The binder covers a patch near the N-terminus of the target, dCTP deaminase (dUMP-forming): a helix rich in charged side chains, followed by a short strand, a loop and another helical turn.

Target sequence: MILSDRDLRQRLRDRSIVVEPLADLELQLQPASIDLRLGRQFRRAVRASEEVEELSEGDDFVLGPGEFALGTTLERVHVPNDLVARVEGRSSIGRLAILVHATAGFIDPGFEGEITLELSNLGPTPESLRVGSRICQIVFHMLTSPVERPYGPARGSKYSGQKGPTPSRLEEDHTKERKQ

Starting binder, an antibody Fv: VH: EVQLQESGPSLVKPSQTLSLTCSVTGDSVRNGEWSWIRKFPGNKLEYMGYILGESYTSYHPSLKSRISITRDTSKNQYYLQLNSVTTEDTATYYCASNANEVWGAGTTVTVSS VL: DIVLTQSPATLSVTPGDSVSLSCRASQSVDNKLHWYQQKSHESPRLLIKYANELLSGIPSRFSGSGSGTDFTLSINSVETEDFGMYFCQQFGSDLDTFGGGTKLEIK

A model of the two together, with the target as the first chain:
């Protein structure tokens, strides 16, 4: 079951779902989702050795043809133990041949942090993405029972509490697999 | 532990503005819903409204033309302003937090000349 | 506006009796209903959230049931500390509303 705007409003009011800052509830709250805005920090390479570019709200991040960048949402989110979330693109952005994908796709119960976005320009021309504009939407699904071991430090979760565009930690999985 | 405490005048004259402060400890007013509720003589409760996020407010329709709920995150306080009061606004006023499941102690305001 | 009608307005009982308090909504509120207790000179205290979820620290003699339009607060074996006012609150619409209350008093 998917939470409607009525359910989402109640969860924001009781803070079981956190979206912070919640700058414009009337605009961001959609019939079955919450729109999230493009954050200020970007990486044009996927490895941790690359520098973070930081822009101001209202600035444009230019993504050239065929370019890839990691970005982030402006908001931090928290997903409670009885829900799982998905991040979906917005159709108006996709029709410009800009693919917006959240690296997790699924946002686990217990997650807290900013969402890392994978931004790809599949089109033939440069496109500008405005910092602070609505770039994606988050959808919440009910679990049939609350999770036993939520996402977080106690579980050894890689991206708990993340800020900014977070590069891959694939090497940590290889270490765990070798020791199993 | 989260605590809420109302403060402000106990007596206001008709046609004046009632201004109340809710001081919050143990949590930040930046997040969640922060509300005002009042109890009239005769034990009737009225949910006056709330603030949520940076700017979203929702008010009782009968109060919408004269109510304002605002906050100051640096002081960790939120406020009720009720304009053009009458004797019918005499009540005990409570601040409350849905997320923390707590109410303030309440403050009684009498509107009379 | 969703109107909540609480009945009875007053309920006089002897300690040890079991009682049920009614709250009826003019429109469905699903499970979006809370129950509060208010004793003299105190602020309201939340007892039951979402119609049937007992808060931590509230005695197990309290329970809630119902959904949609008809809700019940039950107290099994009333104790002297239970006397006071009981209110229901709905939050299933844009405007929260309260019931008129039920006074639970000693017979």
């Amino acid at each position: 079951m998917i939470l409607s705007d009525r359910d989402l409003r109640q969860r924001l009011r009781d803070r079981s779902i956190v979206v912070e800052p919640l700058a414009d509830l009337e605009l961001q709250l959609q019939p079955a989702s919450i729109d999230l805005r493009l954050g200020r920090q970007f990486r044009r390479a996927v490895r941790a050795s690359e520098e973070v570019e930081e822009l101001s709200e209202g600035d444009d991040f230019v993504l050239g043809p065929g370019e890839f960048a990691l970005g982030t949402t402006l908001e931090r989110v928290h997903v409670p133990n009885d829900l799982v979330a998905r991040v979906e693109g917005r159709s108006s952005i996709g029709r410009l041949a800009i693919l917006v994908h959240a690296t997790a796709g699924f946002i686990d119960p217990g997650f807290e942090g900013e969402i890392t976005l994978e931004l790809s320009n599949l089109g033939p021309t440069p496109e500008s993405l405005r910092v602070g504009s609505r770039i994606c939407q988050i959808v919440f699904h009910m679990l049939t029972s609350p999770v036993e071991r939520p996402y977080g430090p106690a579980r050894g979760s890689k991206y708990s509490g993340q800020k900014g565009p977070t590069p891959s930690r694939l090497e940590e999985d290889h270490t765990k697999e070798r020791k199993q | 532990e989260v605590q809420l405490q109302e403060s402000g005048p106990s007596l206001v004259k008709p046609s004046q503005t009632l201004s109340l402060t809710c001081s919050v400890t143990g949590d930040s007013v930046r997040n969640g819903e922060w509300s005002w509720i009042r109890k009239f003589p005769g034990n009737k409760l009225e949910y006056m409204g709330y603030i949520l996020g940076e700017s979203y407010t929702s008010y009782h329709p009968s109060l919408k033309s004269r109510i304002s709920i605002t906050r100051d995150t640096s002081k960790n306080q939120y406020y009720l302003q009720l304009n053009s009061v009458t004797t019918e606004d005499t009540a005990t006023y409570y601040c409350a937090s849905n997320a923390n499941e707590v109410w303030g102690a309440g403050t009684t305001v009498t509107v009379s000349s | 506006d969703i109107v909540l009608t609480q009945s009875p307005a007053t309920l006089s009982v002897t300690p040890g009796d079991s009682v049920s308090l009614s709250c009826r909504a003019s429109q469905s509120v699903d499970n979006k209903l809370h129950w509060y207790q208010q004793k003299s000179h105190e602020s309201p205290r939340l007892l039951i959230k979402y119609a049937n979820e007992l808060l931590s620290g509230i005695p197990s003699r309290f329970s809630g049931s119902g959904s949609g339009t008809d809700f019940t607060l039950s107290i099994n074996s009333v104790e002297t500390e239970d006397f006071g006012m009981y209110f229901c609150q709905q939050f299933g619409s844009d405007l929260d509303t309260f019931g008129g209350g039920t006074k639970l008093e000693i017979k």

Structures and binding outcomes alike are computed, not measured. H: and L: mark the binder's heavy and light chains, each numbered sequentially rather than by an antibody scheme, and unprefixed residues belong to the target. Each trial makes one swap in the best design so far, called the reference.

## Trial 1: H:Tyr56

Should the H:Tyr56→Leu variant bind the target worse than the reference?

Result: Yes, it is predicted to bind far worse. In CDR-H2, the tyrosine hydrogen-bonds to Arg9 and rests against Leu25 and Glu26. Leucine has neither the ring nor the hydroxyl, and either loss could matter, but the variant cannot be placed reliably on the target.

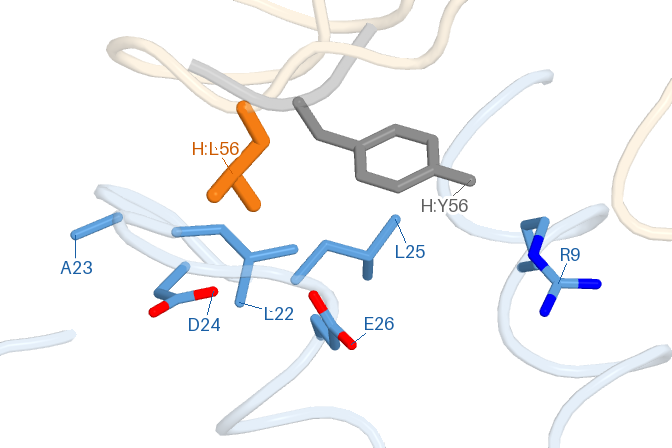
H:Tyr56→Leu beside Arg9, Leu25 and Glu26, with the old side chain gray, the new one orange and target residues blue. Dashes in these pictures mark polar contacts in a single prediction; only those that persist from model to model count as bonds in the text.

## Trial 2: L:Gly92

Does the L:Gly92→Tyr variant hold the target more tightly?

Result: Seemingly yes; its modelled grip tightens. Glycine in CDR-L3 only grazes Arg6, whereas tyrosine packs against it and adds a hydrogen bond involving the backbone. The larger residue probably fills unused space beside the helix. This variant becomes the reference.

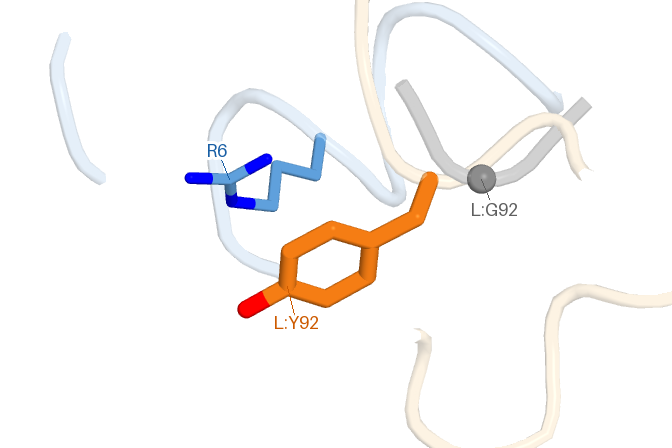
L:Gly92→Tyr beside Arg6.

## Trial 3: H:Glu33

What is the call on H:Glu33→Met: keep, cut or indifferent?

Result: Cut; predicted binding worsens sharply. This CDR-H1 glutamate holds Arg13 through a salt bridge, packing and a hydrogen bond between backbones. Methionine leaves no trustworthy model of the complex. It is similar in length but neutral, so the missing charge is the likely cause.

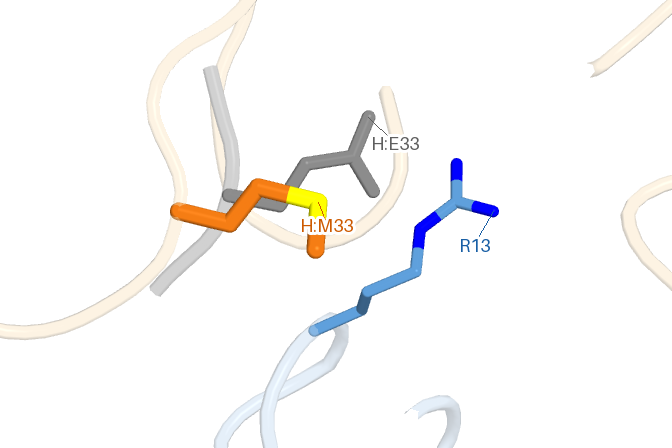
H:Glu33→Met beside Arg13.

## Trial 4: H:Ser55

Suppose H:Ser55→Val is introduced. Is binding predicted to drop?

Result: No, it is predicted to stay level. The CDR-H2 serine hydrogen-bonds to the backbone of Ala23, while valine, lacking a hydroxyl, merely brushes Ala23 and Asp24. That bond appears dispensable. The reference keeps serine.

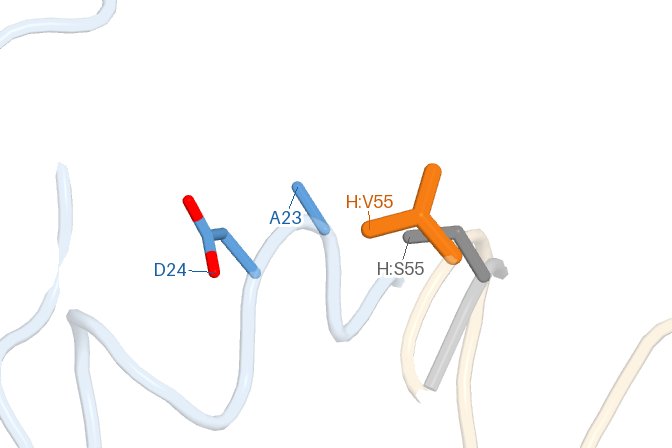
H:Ser55→Val with Ala23 and Asp24.

## Trial 5: H:Tyr50

Is H:Tyr50→Arg expected to enhance or reduce affinity?

Result: It is expected to reduce it greatly. The CDR-H2 tyrosine lies against Arg13, and the arginine variant finds no dependable position on the target. A long, positive side chain here plausibly repels Arg13.

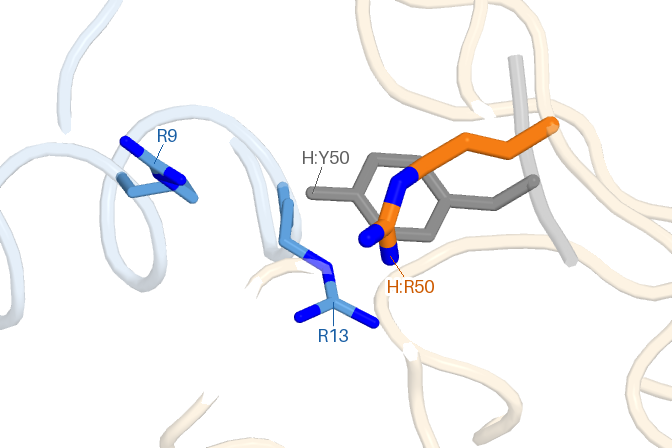
H:Tyr50→Arg with Arg9 and Arg13.

## Trial 6: H:Glu33

What is H:Glu33→Asp likely to do to binding?

Result: Enhance it, according to the prediction. Aspartate keeps the salt bridge, packing and backbone hydrogen bond with Arg13. Elsewhere, H:Trp34 replaces H:Asn31 against Arg15, and H:Asn98 meets Asp14. The shorter acid may let the heavy chain settle more snugly while preserving the charge that methionine lacks. The swap joins L:Tyr92 in the reference.

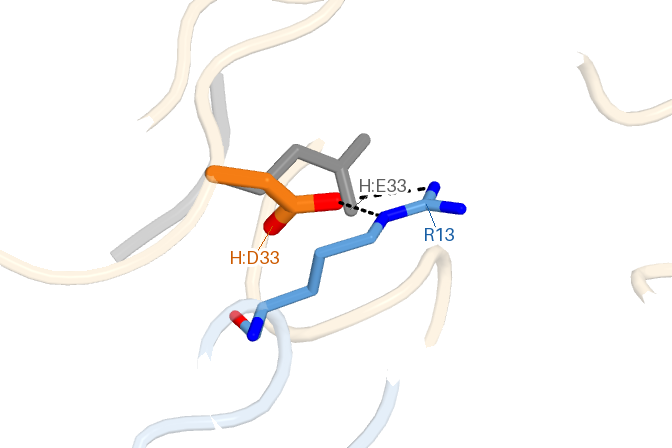
H:Glu33→Asp beside Arg13.

## Trial 7: H:Ser55

Should the H:Ser55→Thr variant bind worse than the reference?

Result: No, predicted binding is about the same. Threonine retains a hydroxyl and the hydrogen bond to the Ala23 backbone. Together with valine, it suggests that this position tolerates small side chains, polar or not. Serine stays.

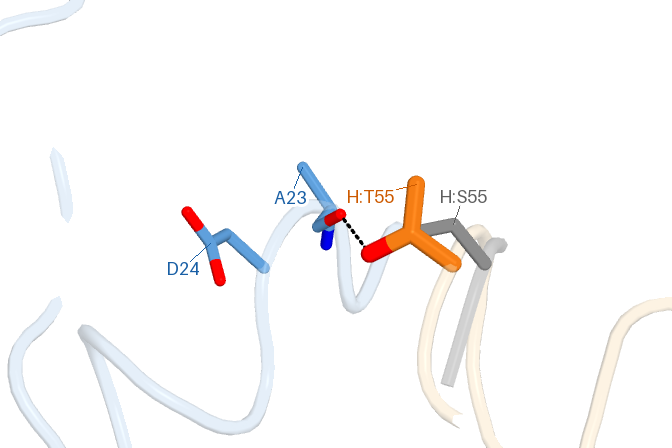
H:Ser55→Thr with Ala23 and Asp24.

## Trial 8: H:Glu54

Does H:Glu54→Leu give a tighter hold on the target?

Result: Seemingly not; the computed grip stays similar. Both residues touch Leu22 and Ala23 from CDR-H2 and form a backbone-to-backbone hydrogen bond with Leu22, which needs no side-chain charge. Leucine also reaches Pro21, while H:Arg30 loses its packing against Glu20, perhaps an even trade. Glutamate stays.

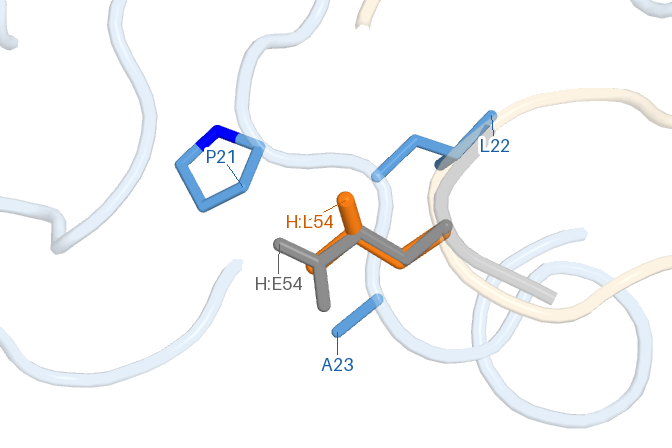
H:Glu54→Leu with Pro21, Leu22 and Ala23.

## Trial 9: H:Asn98

Keep, cut or indifferent: where does H:Asn98→Trp fall?

Result: Cut; modelled binding worsens. Asparagine in CDR-H3 touches Asp14, and tryptophan reaches Arg13 as well. Arg15 gains H:Asn31 and H:Ala99 as partners but loses H:Trp34, and L:Lys32 trades its salt bridge with Asp7 for packing against Gln10. The bulky ring seems to shift the interface at a cost the new contacts do not repay.

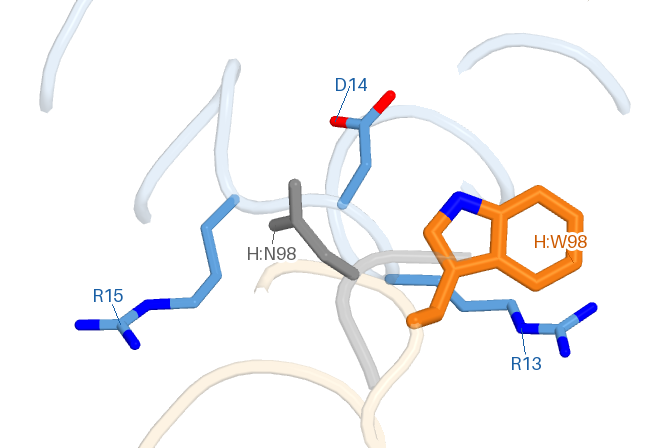
H:Asn98→Trp with Arg13, Asp14 and Arg15.

## Trial 10: L:Tyr50

If L:Tyr50→Lys is introduced, is binding predicted to drop?

Result: No, it is predicted to hold steady. This CDR-L2 tyrosine hydrogen-bonds to Asp14 in the starting design, but in the current reference it only skims Gln10. Lysine makes no lasting contact, so there seems little to lose or gain. The reference is unchanged.

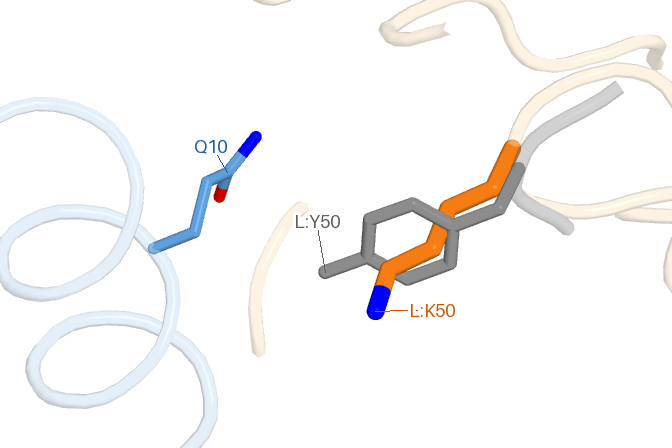
L:Tyr50→Lys with Gln10.

## Trial 11: L:Tyr50

Is L:Tyr50→Arg expected to raise or lower affinity?

Result: It is expected to do neither. Like lysine, arginine gives up the faint touch on Gln10 and finds no stable partner. A positive charge apparently adds nothing here, and tyrosine stays.

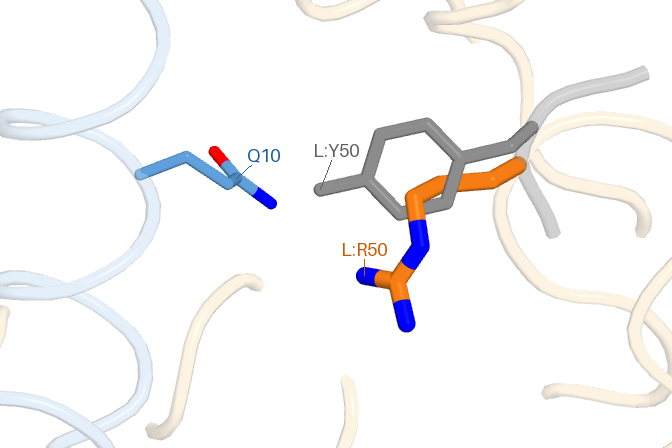
L:Tyr50→Arg with Gln10.

## Trial 12: H:Ser28

What is H:Ser28→Arg likely to do to binding?

Result: Likely nothing, by the prediction. The CDR-H1 serine is only just in reach of Arg15, and arginine does not consistently engage the target. The position looks peripheral, and the swap is not adopted.

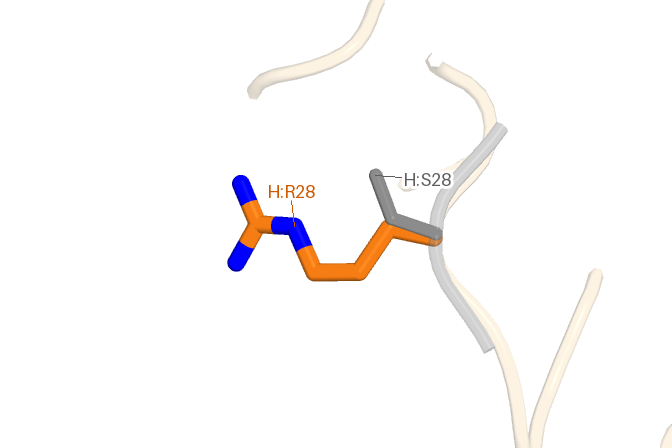
H:Ser28→Arg, with no target residue close enough to be drawn.

## Trial 13: H:Tyr50

Should the H:Tyr50→Ser variant bind worse than the reference?

Result: No, it is predicted to bind about equally well. Serine loses the ring's contact with Arg13. The backbone hydrogen bond to Arg13 passes from H:Asp33 to H:Ala99, and H:Arg30 lets go of Glu20, while H:Asn31 touches Glu20 and hydrogen-bonds to the Leu22 backbone. These shifts may compensate. Since the ring can go, arginine's penalty here probably comes from its own charge or shape. The reference keeps tyrosine.

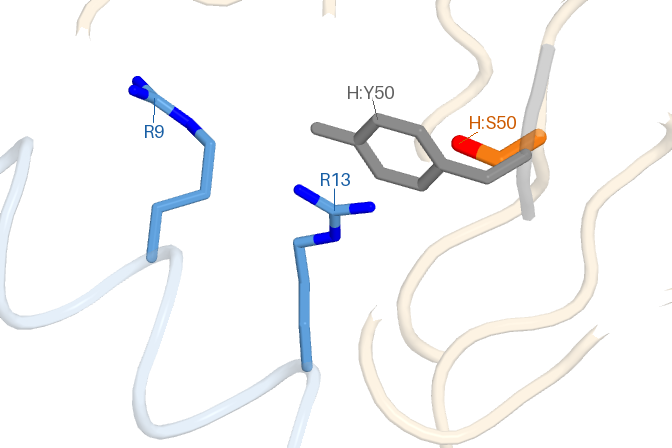
H:Tyr50→Ser with Arg9 and Arg13.

## Trial 14: L:Tyr92

Does the L:Tyr92→Arg variant grip the target more tightly?

Result: Seemingly not; its predicted grip loosens. The tyrosine's packing and hydrogen bond with Arg6 give way to two positive charges close together. H:Arg30 also loses Glu20, which H:Asn31 now touches, and H:Asp33 loses its backbone hydrogen bond with Arg13. Repulsion and lost packing at Arg6 are the likely causes, and tyrosine stays.

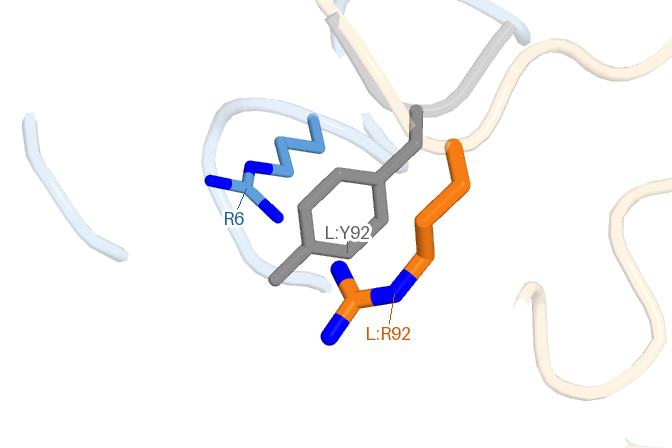
L:Tyr92→Arg beside Arg6.

## Which design comes out best?

The best design carries L:Gly92→Tyr and H:Glu33→Asp. It is predicted to bind far better than the start, with a confidently modelled interface.

Final sequence: VH: EVQLQESGPSLVKPSQTLSLTCSVTGDSVRNGDWSWIRKFPGNKLEYMGYILGESYTSYHPSLKSRISITRDTSKNQYYLQLNSVTTEDTATYYCASNANEVWGAGTTVTVSS VL: DIVLTQSPATLSVTPGDSVSLSCRASQSVDNKLHWYQQKSHESPRLLIKYANELLSGIPSRFSGSGSGTDFTLSINSVETEDFGMYFCQQFYSDLDTFGGGTKLEIK

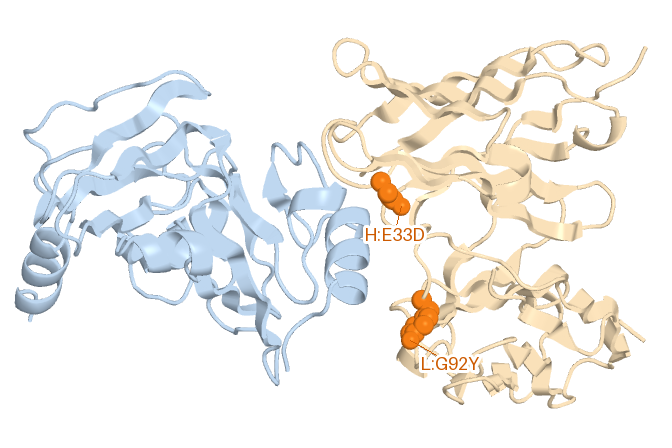
The whole final complex, with the target pale blue, the binder pale orange and the side chains changed by L:Gly92→Tyr and H:Glu33→Asp as orange spheres.

## What does this target want from a binder?

The predictions favor meeting the target's arginines with acids and aromatic rings. Arg13 is central, forming salt bridges with H:Asp33 and L:Asp96 and a hydrogen bond with H:Tyr47. Position H:33 does best with a short acid, L:92 with tyrosine against Arg6, and H:56 with its original tyrosine over Leu25 and Glu26.

The model also pairs H:Asp27 with Arg15, L:Asp94 with Arg9, H:Arg30 with Glu20 and L:Lys32 with Asp7, and sets H:Leu52 against Leu12, Arg13 and Leu25, though no swap tests these directly.

The predictions disfavor arginine at H:50 or L:92, neutral methionine at H:33, leucine at H:56 and bulky tryptophan at H:98. They are indifferent to serine at H:50 and to the swaps tried at H:28, H:54, H:55 and L:50.